The binder covers a two-part surface on its target, a cystatin domain-containing protein from Amniota. One part is a largely hydrophobic N-terminal helix, and the other is an adjoining patch of strands and loops that includes the aromatic C-terminal tail. All structures and binding effects described here, however plausible, are computed predictions rather than measurements.

Target sequence: MTIYYMTILYICIHELIHGNSSSISFCKPTTTKMMPGGLSETKSATPEIQKIVDEVKPQLEKKSNEKYDHFEAVKYRTQVVAGTMYFIKVHTGGDQYVHLKVFRPLPYTNDPMELSAYQTGKTKDDELTYF

Starting binder: GIMKEEMKMEKELASPEKKIAILMGKLLKELYENAGDKKMQRKIFDKYSTDIERLFRKAHKIIQKHMLKIAAMQ

Computed backbone of the complex, before any changes:
Amino acid sequence: MTIYYMTILYICIHELIHGNSSSISFCKPTTTKMMPGGLSETKSATPEIQKIVDEVKPQLEKKSNEKYDHFEAVKYRTQVVAGTMYFIKVHTGGDQYVHLKVFRPLPYTNDPMELSAYQTGKTKDDELTYF
Amino acid sequence: GIMKEEMKMEKELASPEKKIAILMGKLLKELYENAGDKKMQRKIFDKYSTDIERLFRKAHKIIQKHMLKIAAMQ
Repeated sequence: MTIYYMTILYICIHELIHGNSSSISFCKPTTTKMMPGGLSETKSATPEIQKIVDEVKPQLEKKSNEKYDHFEAVKYRTQVVAGTMYFIKVHTGGDQYVHLKVFRPLPYTNDPMELSAYQTGKTKDDELTYF
Repeated sequence: GIMKEEMKMEKELASPEKKIAILMGKLLKELYENAGDKKMQRKIFDKYSTDIERLFRKAHKIIQKHMLKIAAMQ
């Protein structure tokens, strides 16, 4: 709970110092209900979330020894802790889905996104749980 | 149960949260003292960033441990 707000403040300080005001909305306080551990509600994927899954797709294919022709983000949850942990539901064709756990480092680092964990064999209706 | 595990998580987070708050306070104070000097403010940020980020990683490990236990209860 408190870690979430301190992480936001820390990111905002960095943006202020470096003159990057492109995401001032990230610094605005919200009244959104906070889940335990700072885990968000499930939301519909956005084009930005699609960019994230495309970036980690090679990592997933290497780790799972699978190739995915269809790879569409559909739902996600976030956890903000010195960077952002994403839990993303990805449609891989037919009735097949995967759940990805992706760590996005702090935006001002030069560190790549990391696929931290994954679950295969998911269905459309399987919930995005913490894993 | 779940609420008891959440209370344990909050208790374990108290130490790193306090340390982060102290470092953030020092950072903000020094940034204020150097208002108008962006080059110095970047140096000041870099001076604190290693320690603050290390403590955030410690807090993340604590959160992950308890969140996995909570998920196992569901």

The binder has two helices. Helix 1 lies mainly along the target's helix, while helix 2 runs from target I17 and H18, past Y10, to V81 and Y130. Each variant is made from and compared with the template, the best design so far.

## Variant 1: F56M and Q64V

With F56M and Q64V, both in helix 2, the modelled interface deteriorates. In the template, binder F56 nestles among target I3, M6, T7, Y10 and A82, and binder Q64 rests against target Y130. Flexible methionine may fill that hollow less well than a flat ring, and valine has less reach than glutamine. The variant cannot be placed reliably, however, and neither swap can be singled out. Both are dropped.

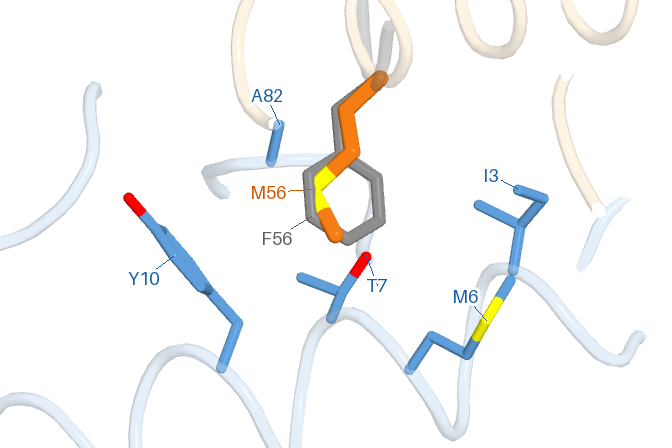
F56M is laid onto the earlier design's pose, with the old side chain gray, the new one orange and target I3, M6, T7, Y10 and A82 blue. Each close-up shows one of several predicted models, with close polar atoms joined by dashes; the text follows the consensus of the predictions, so the two can differ.

## Variant 2: E6I and L31K

The helix 1 swaps E6I and L31K are predicted to diminish binding greatly. Binder E6 originally touches target P36, and binder L31 meets target I17. A charged lysine beside that nonpolar isoleucine is a plausible cost, but the variant's position is uncertain and E6I may contribute. The template stays.

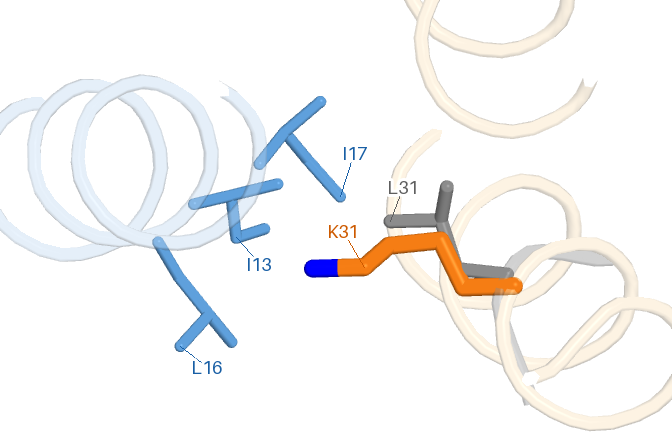
L31K is laid onto the earlier design's pose, beside target I13, L16 and I17.

## Variant 3: E17F

For E17F alone, the predicted effect is strongly negative. Binder E17, in helix 1, lies against target T2, I3 and M6. The first turn of a helix exposes backbone NH groups, which suit a carboxylate and gain little from phenylalanine. That may explain the loss, though no dependable bound structure confirms it. Glutamate is kept.

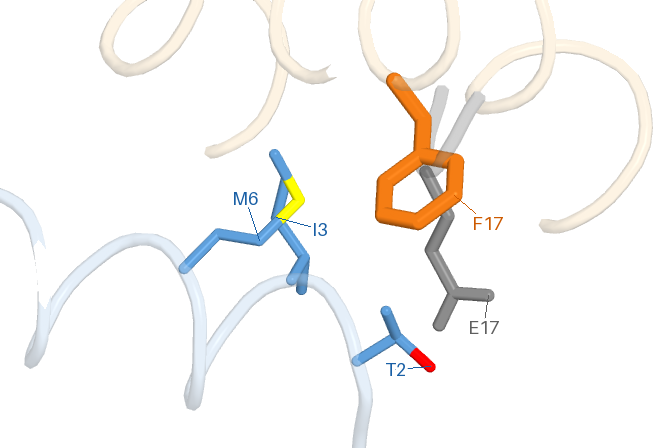
E17F is shown with target T2, I3 and M6.

## Variant 4: F45Y

The modelled interface improves with F45Y in helix 2. The binder's phenylalanine already sits against target Y10, I13 and H14. Tyrosine keeps those neighbours, extends to target I17 and H18, and hydrogen-bonds to Y10 and H14. The gain probably comes from adding a hydroxyl where polar partners are available while preserving the ring.

Elsewhere, binder E17 and R42 gain hydrogen bonds to the backbone of target I3 and I17, respectively, while binder L31 and Q41 lose touch with target I17. This variant becomes the template.

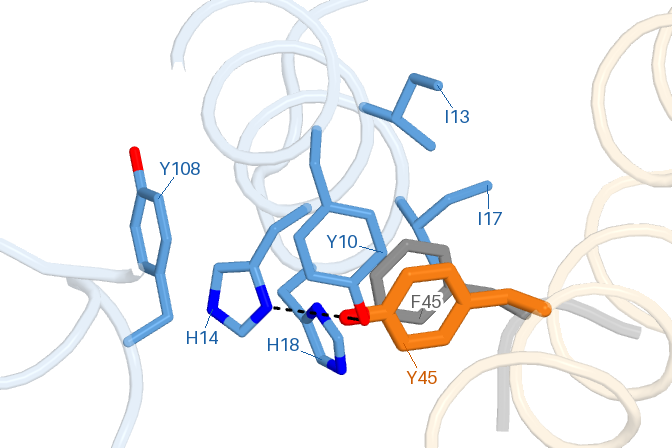
F45Y is shown among target Y10, I13, H14, I17, H18 and Y108.

## Variant 5: H60Y and L68Q

Combining H60Y and L68Q in helix 2 has a large negative predicted effect. Binder Y60 keeps histidine's contact with target V81 and adds a hydrogen bond to target T7. Binder Q68, though, only grazes target Y130, where leucine lay against both Y130 and F131. Nearby, binder Q64 loses its hold on target K101 and Y130. The damage appears to centre on the target's tail, although this pair cannot separate the swaps. Neither is carried forward.

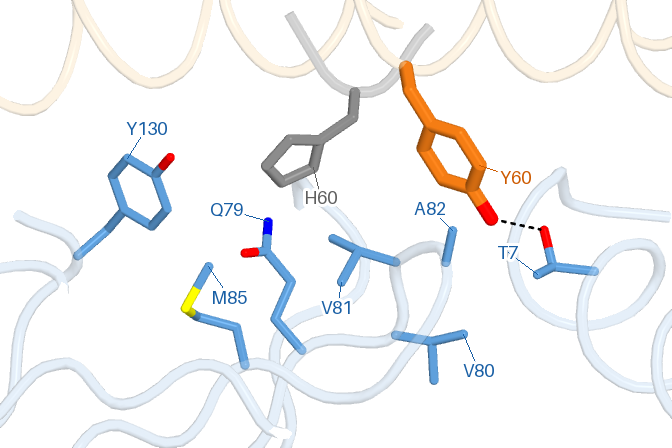
H60Y is shown with target residues including T7, Q79, V81 and Y130.

## Variant 6: H60Y and I63H

When H60Y comes with I63H, the modelled interface deteriorates sharply. In the template, binder H60 touches target V81, and binder I63 touches target Y4 and G37. The two positions are a helical turn apart, so the new rings could interfere with each other, but there is no trustworthy placement to check this against. The template is unchanged.

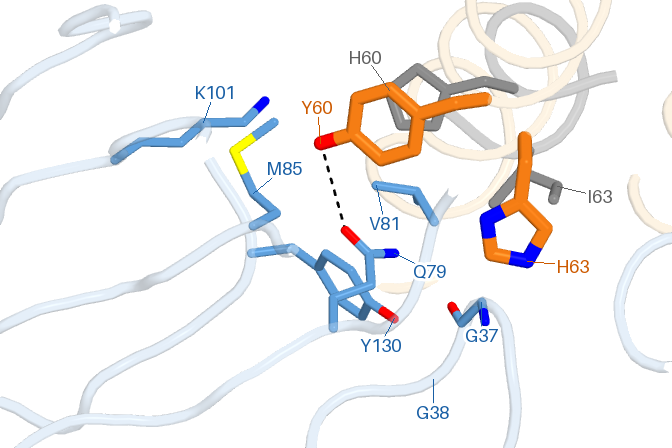
H60Y and I63H are shown with target residues including G37, Q79, V81, K101 and Y130.

## Variant 7: E10Y and H60Y

E10Y together with H60Y is predicted to diminish binding severely. Binder E10, in helix 1, only brushes target Y4, while binder H60 leans on target V81. Both swaps add bulk, but the way this variant binds is unresolved, and the old contacts do not explain the loss. It is set aside.

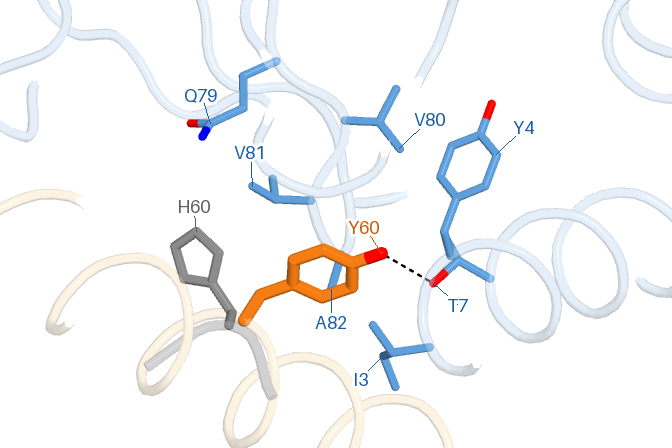
H60Y is shown with target residues including I3, Y4, T7 and V81.

## Variant 8: I63H and Q64D

The predicted effect of I63H and Q64D, neighbours in helix 2, is positive. Binder H63 stays against target Y4 and trades G37 for V81. At binder position 64, a hydrogen bond to target K101 becomes a salt bridge, and the aspartate also hydrogen-bonds to target Y130. Further away, binder D46 gains a hydrogen bond to target Y108, while binder E6 and M67 leave target P36.

Pairing a negative charge with the lysine is an attractive explanation, but the credit belongs to the two swaps jointly. Both enter the template.

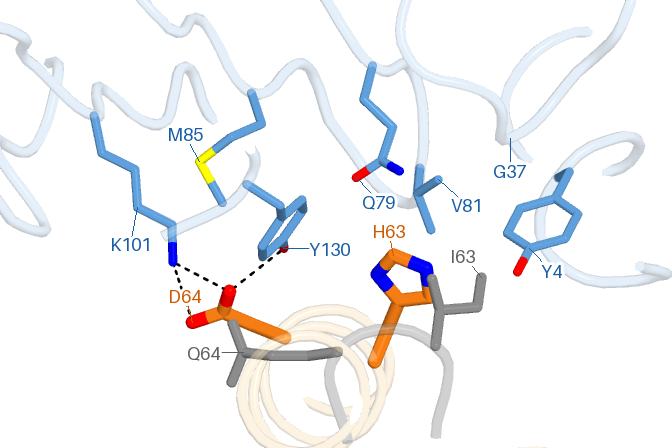
I63H and Q64D are shown with target residues including Y4, V81, K101 and Y130.

## Variant 9: M24R and L68M

M24R and L68M make the modelled interface deteriorate greatly. Binder M24, in helix 1, lies on target L9 and Y10, and binder L68 meets the target's aromatic tail. Arginine would bring charge into a hydrophobic seam, which seems more disruptive than exchanging leucine for methionine. With no reliable model of the complex, that remains an inference. Both swaps are discarded.

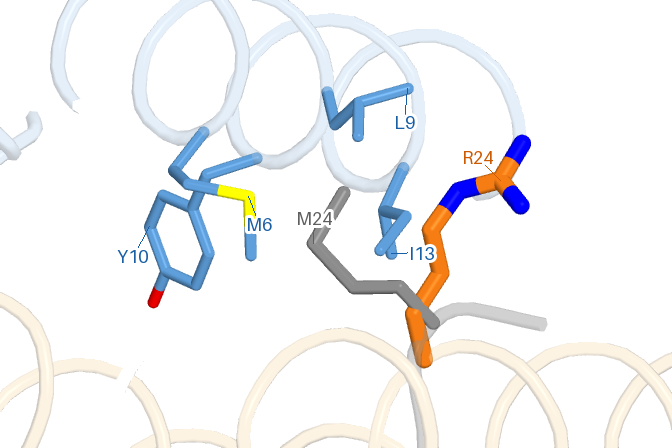
M24R is shown with target M6, L9, Y10 and I13.

## Variant 10: Y32I

For Y32I in helix 1, the predicted effect is roughly neutral. Neither side chain makes lasting contact with the target, which probably explains the tolerance. Binder R42 loses touch with target H18 at little apparent cost. The template retains Y32.

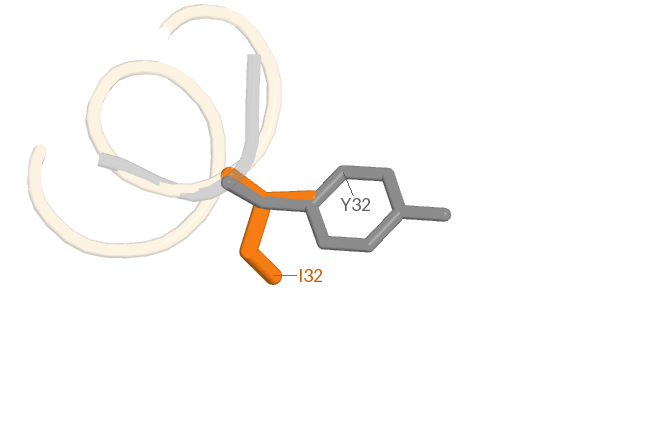
Y32I is shown with no target residue close enough to be drawn.

## Variant 11: I52W

The helix 2 swap I52W is predicted to diminish binding markedly. Binder I52 touches target Y10, a ring also surrounded by binder M24, Y45, E53 and F56. Tryptophan may simply be too large for this crowded spot, although its position cannot be established. Isoleucine stays.

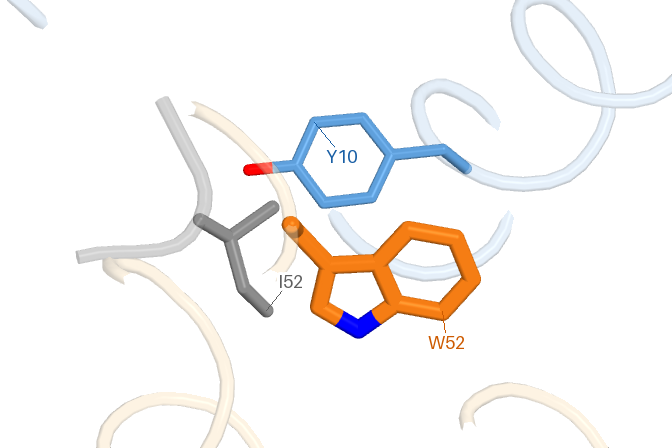
I52W is shown beside target Y10.

## Variant 12: I20L and Y45Q

With I20L and Y45Q, the predicted effect is strongly negative. In helix 1, binder L20 touches target M6 just as isoleucine does. Binder Q45 still reaches target H14, I17 and Y108, but gives up tyrosine's hydrogen bonds and its packing against target Y10, I13 and H18. Binder S49 also loses a hydrogen bond to target Y10. Y45Q is therefore the likelier cause, suggesting that polarity cannot substitute for the ring. Neither swap is kept.

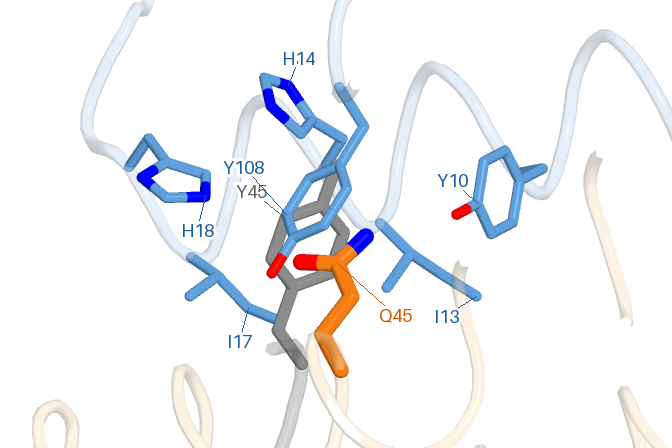
Y45Q is shown among target Y10, I13, H14, I17, H18 and Y108.

## Variant 13: D51E and H60Y

D51E and H60Y, both in helix 2, are predicted to boost binding. Binder position 51 has no stable target contact before or after. Binder H60 touches target F103 in this template, whereas Y60 settles against target I3, G37 and V81 and hydrogen-bonds to T7. Binder H63 gains contact with target G37, and binder D64 a hydrogen bond to target Q79, although binder Y45 and D46 let go of target Y108.

The contacts point to Y60, but D51E is not ruled out. This design differs from variant 6 only by E51 and D64, so the same Y60 and H63 pair fares very differently depending on its surroundings. Both new swaps join the template.

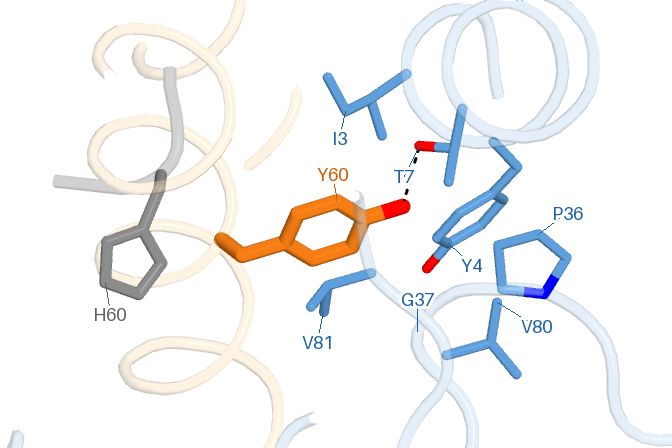
H60Y is shown with target residues including I3, T7, G37 and V81.

## Variant 14: M40A and L68Q

The modelled interface deteriorates steeply with M40A and L68Q. Binder position 40, in helix 2, has no consistent target partner in either form. At binder position 68, leucine lies on target Y130, while glutamine shifts to F131. Binder H63 also leaves target G37, and binder D64 switches a hydrogen bond from target Q79 to Y130. This cluster of changes casts suspicion on L68Q. The template stands.

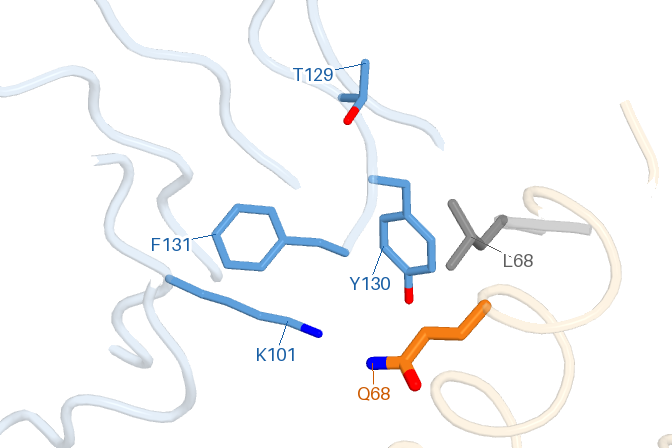
L68Q is shown with target K101, T129, Y130 and F131.

## Variant 15: Y32I and L68Q

Pairing Y32I with L68Q gives a large negative predicted effect. Binder position 32 remains off the interface. Binder Q68 touches target Y130 and F131, and binder H63 and D64 rearrange as in variant 14. Because Y32I was about neutral on an earlier template, L68Q is the probable cause. Both are dropped.

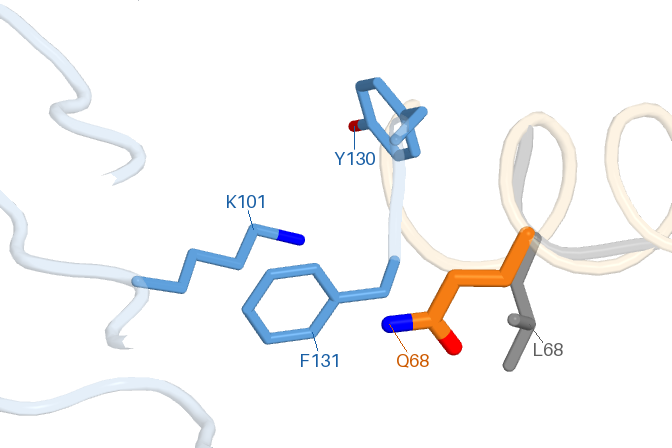
L68Q is shown near target K101, Y130 and F131, with the old binder laid onto the new pose.

## Variant 16: L68Q

On its own, L68Q is predicted to diminish binding greatly, so this swap needs no partner to do harm. Glutamine reaches target F131 as well as Y130, yet binder H63 again loses target G37, and binder D64 trades its hydrogen bond to target Q79 for one to Y130. Touching a surface is not the same as suiting it: a polar amide is probably a poorer match than leucine for these aromatic rings. L68 is retained.

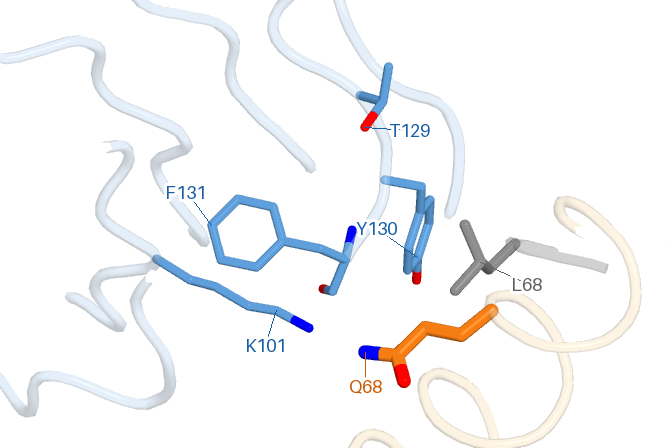
L68Q is shown beside target K101, T129, Y130 and F131.

## Variant 17: E53Y

With E53Y in helix 2, the modelled interface deteriorates severely. Binder E53 lies against target Y10 and hydrogen-bonds to it, whereas the tyrosine abandons Y10 for target A82. The links from binder H63 to target G37 and from binder D64 to target Q79 also disappear. Gains elsewhere, such as binder L68 reaching target F131, apparently do not compensate. The template keeps glutamate.

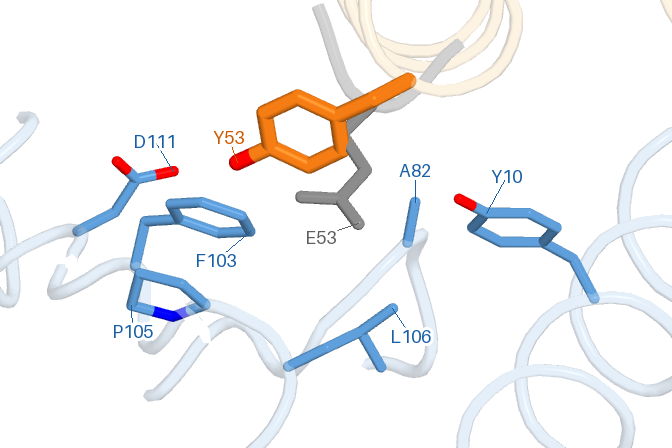
E53Y is shown with target residues including Y10, A82, F103 and L106.

## The resulting design

The best design is variant 13, which carries F45Y, D51E, H60Y, I63H and Q64D. Its interface is modelled with confidence, and it is predicted to bind far better than the starting binder.

Final sequence: GIMKEEMKMEKELASPEKKIAILMGKLLKELYENAGDKKMQRKIYDKYSTEIERLFRKAYKIHDKHMLKIAAMQ

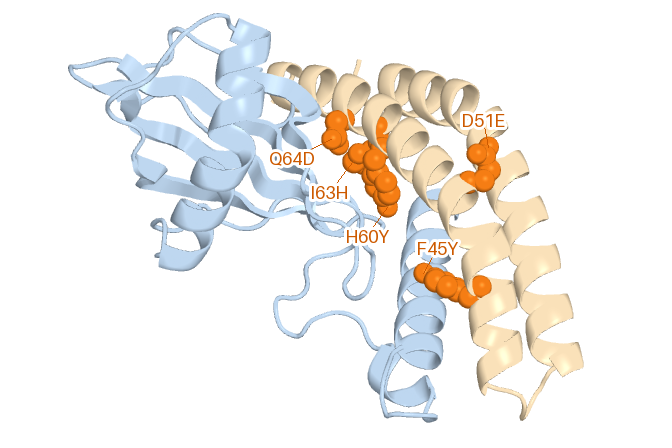
The whole final complex is shown with the target pale blue, the binder pale orange and the side chains that differ from the start as orange spheres.

Along the target's helix, the predictions favor a hydrophobic face formed by binder I20, M24, L27, L28, L31, I52 and F56, with well-placed polar groups around it. Binder E17 meets the backbone at the start of that helix, binder E53 hydrogen-bonds to target Y10, and a tyrosine at binder position 45 offers both ring and hydroxyl to target Y10 and H14.

Over the adjoining patch, they favor binder Y60, H63 and D64 as a set, modelled alongside E51: the rings cover target I3, Y4, G37 and V81, and the carboxylate pairs with target K101. Binder position 68 does best as leucine against target Y130.

The predictions argue against phenylalanine at binder position 17, tryptophan at 52, tyrosine at 53 and glutamine at 68. Less certainly, since the evidence comes from paired swaps, they also discourage positive charge at 24 or 31 and removing the ring at 45 or 56.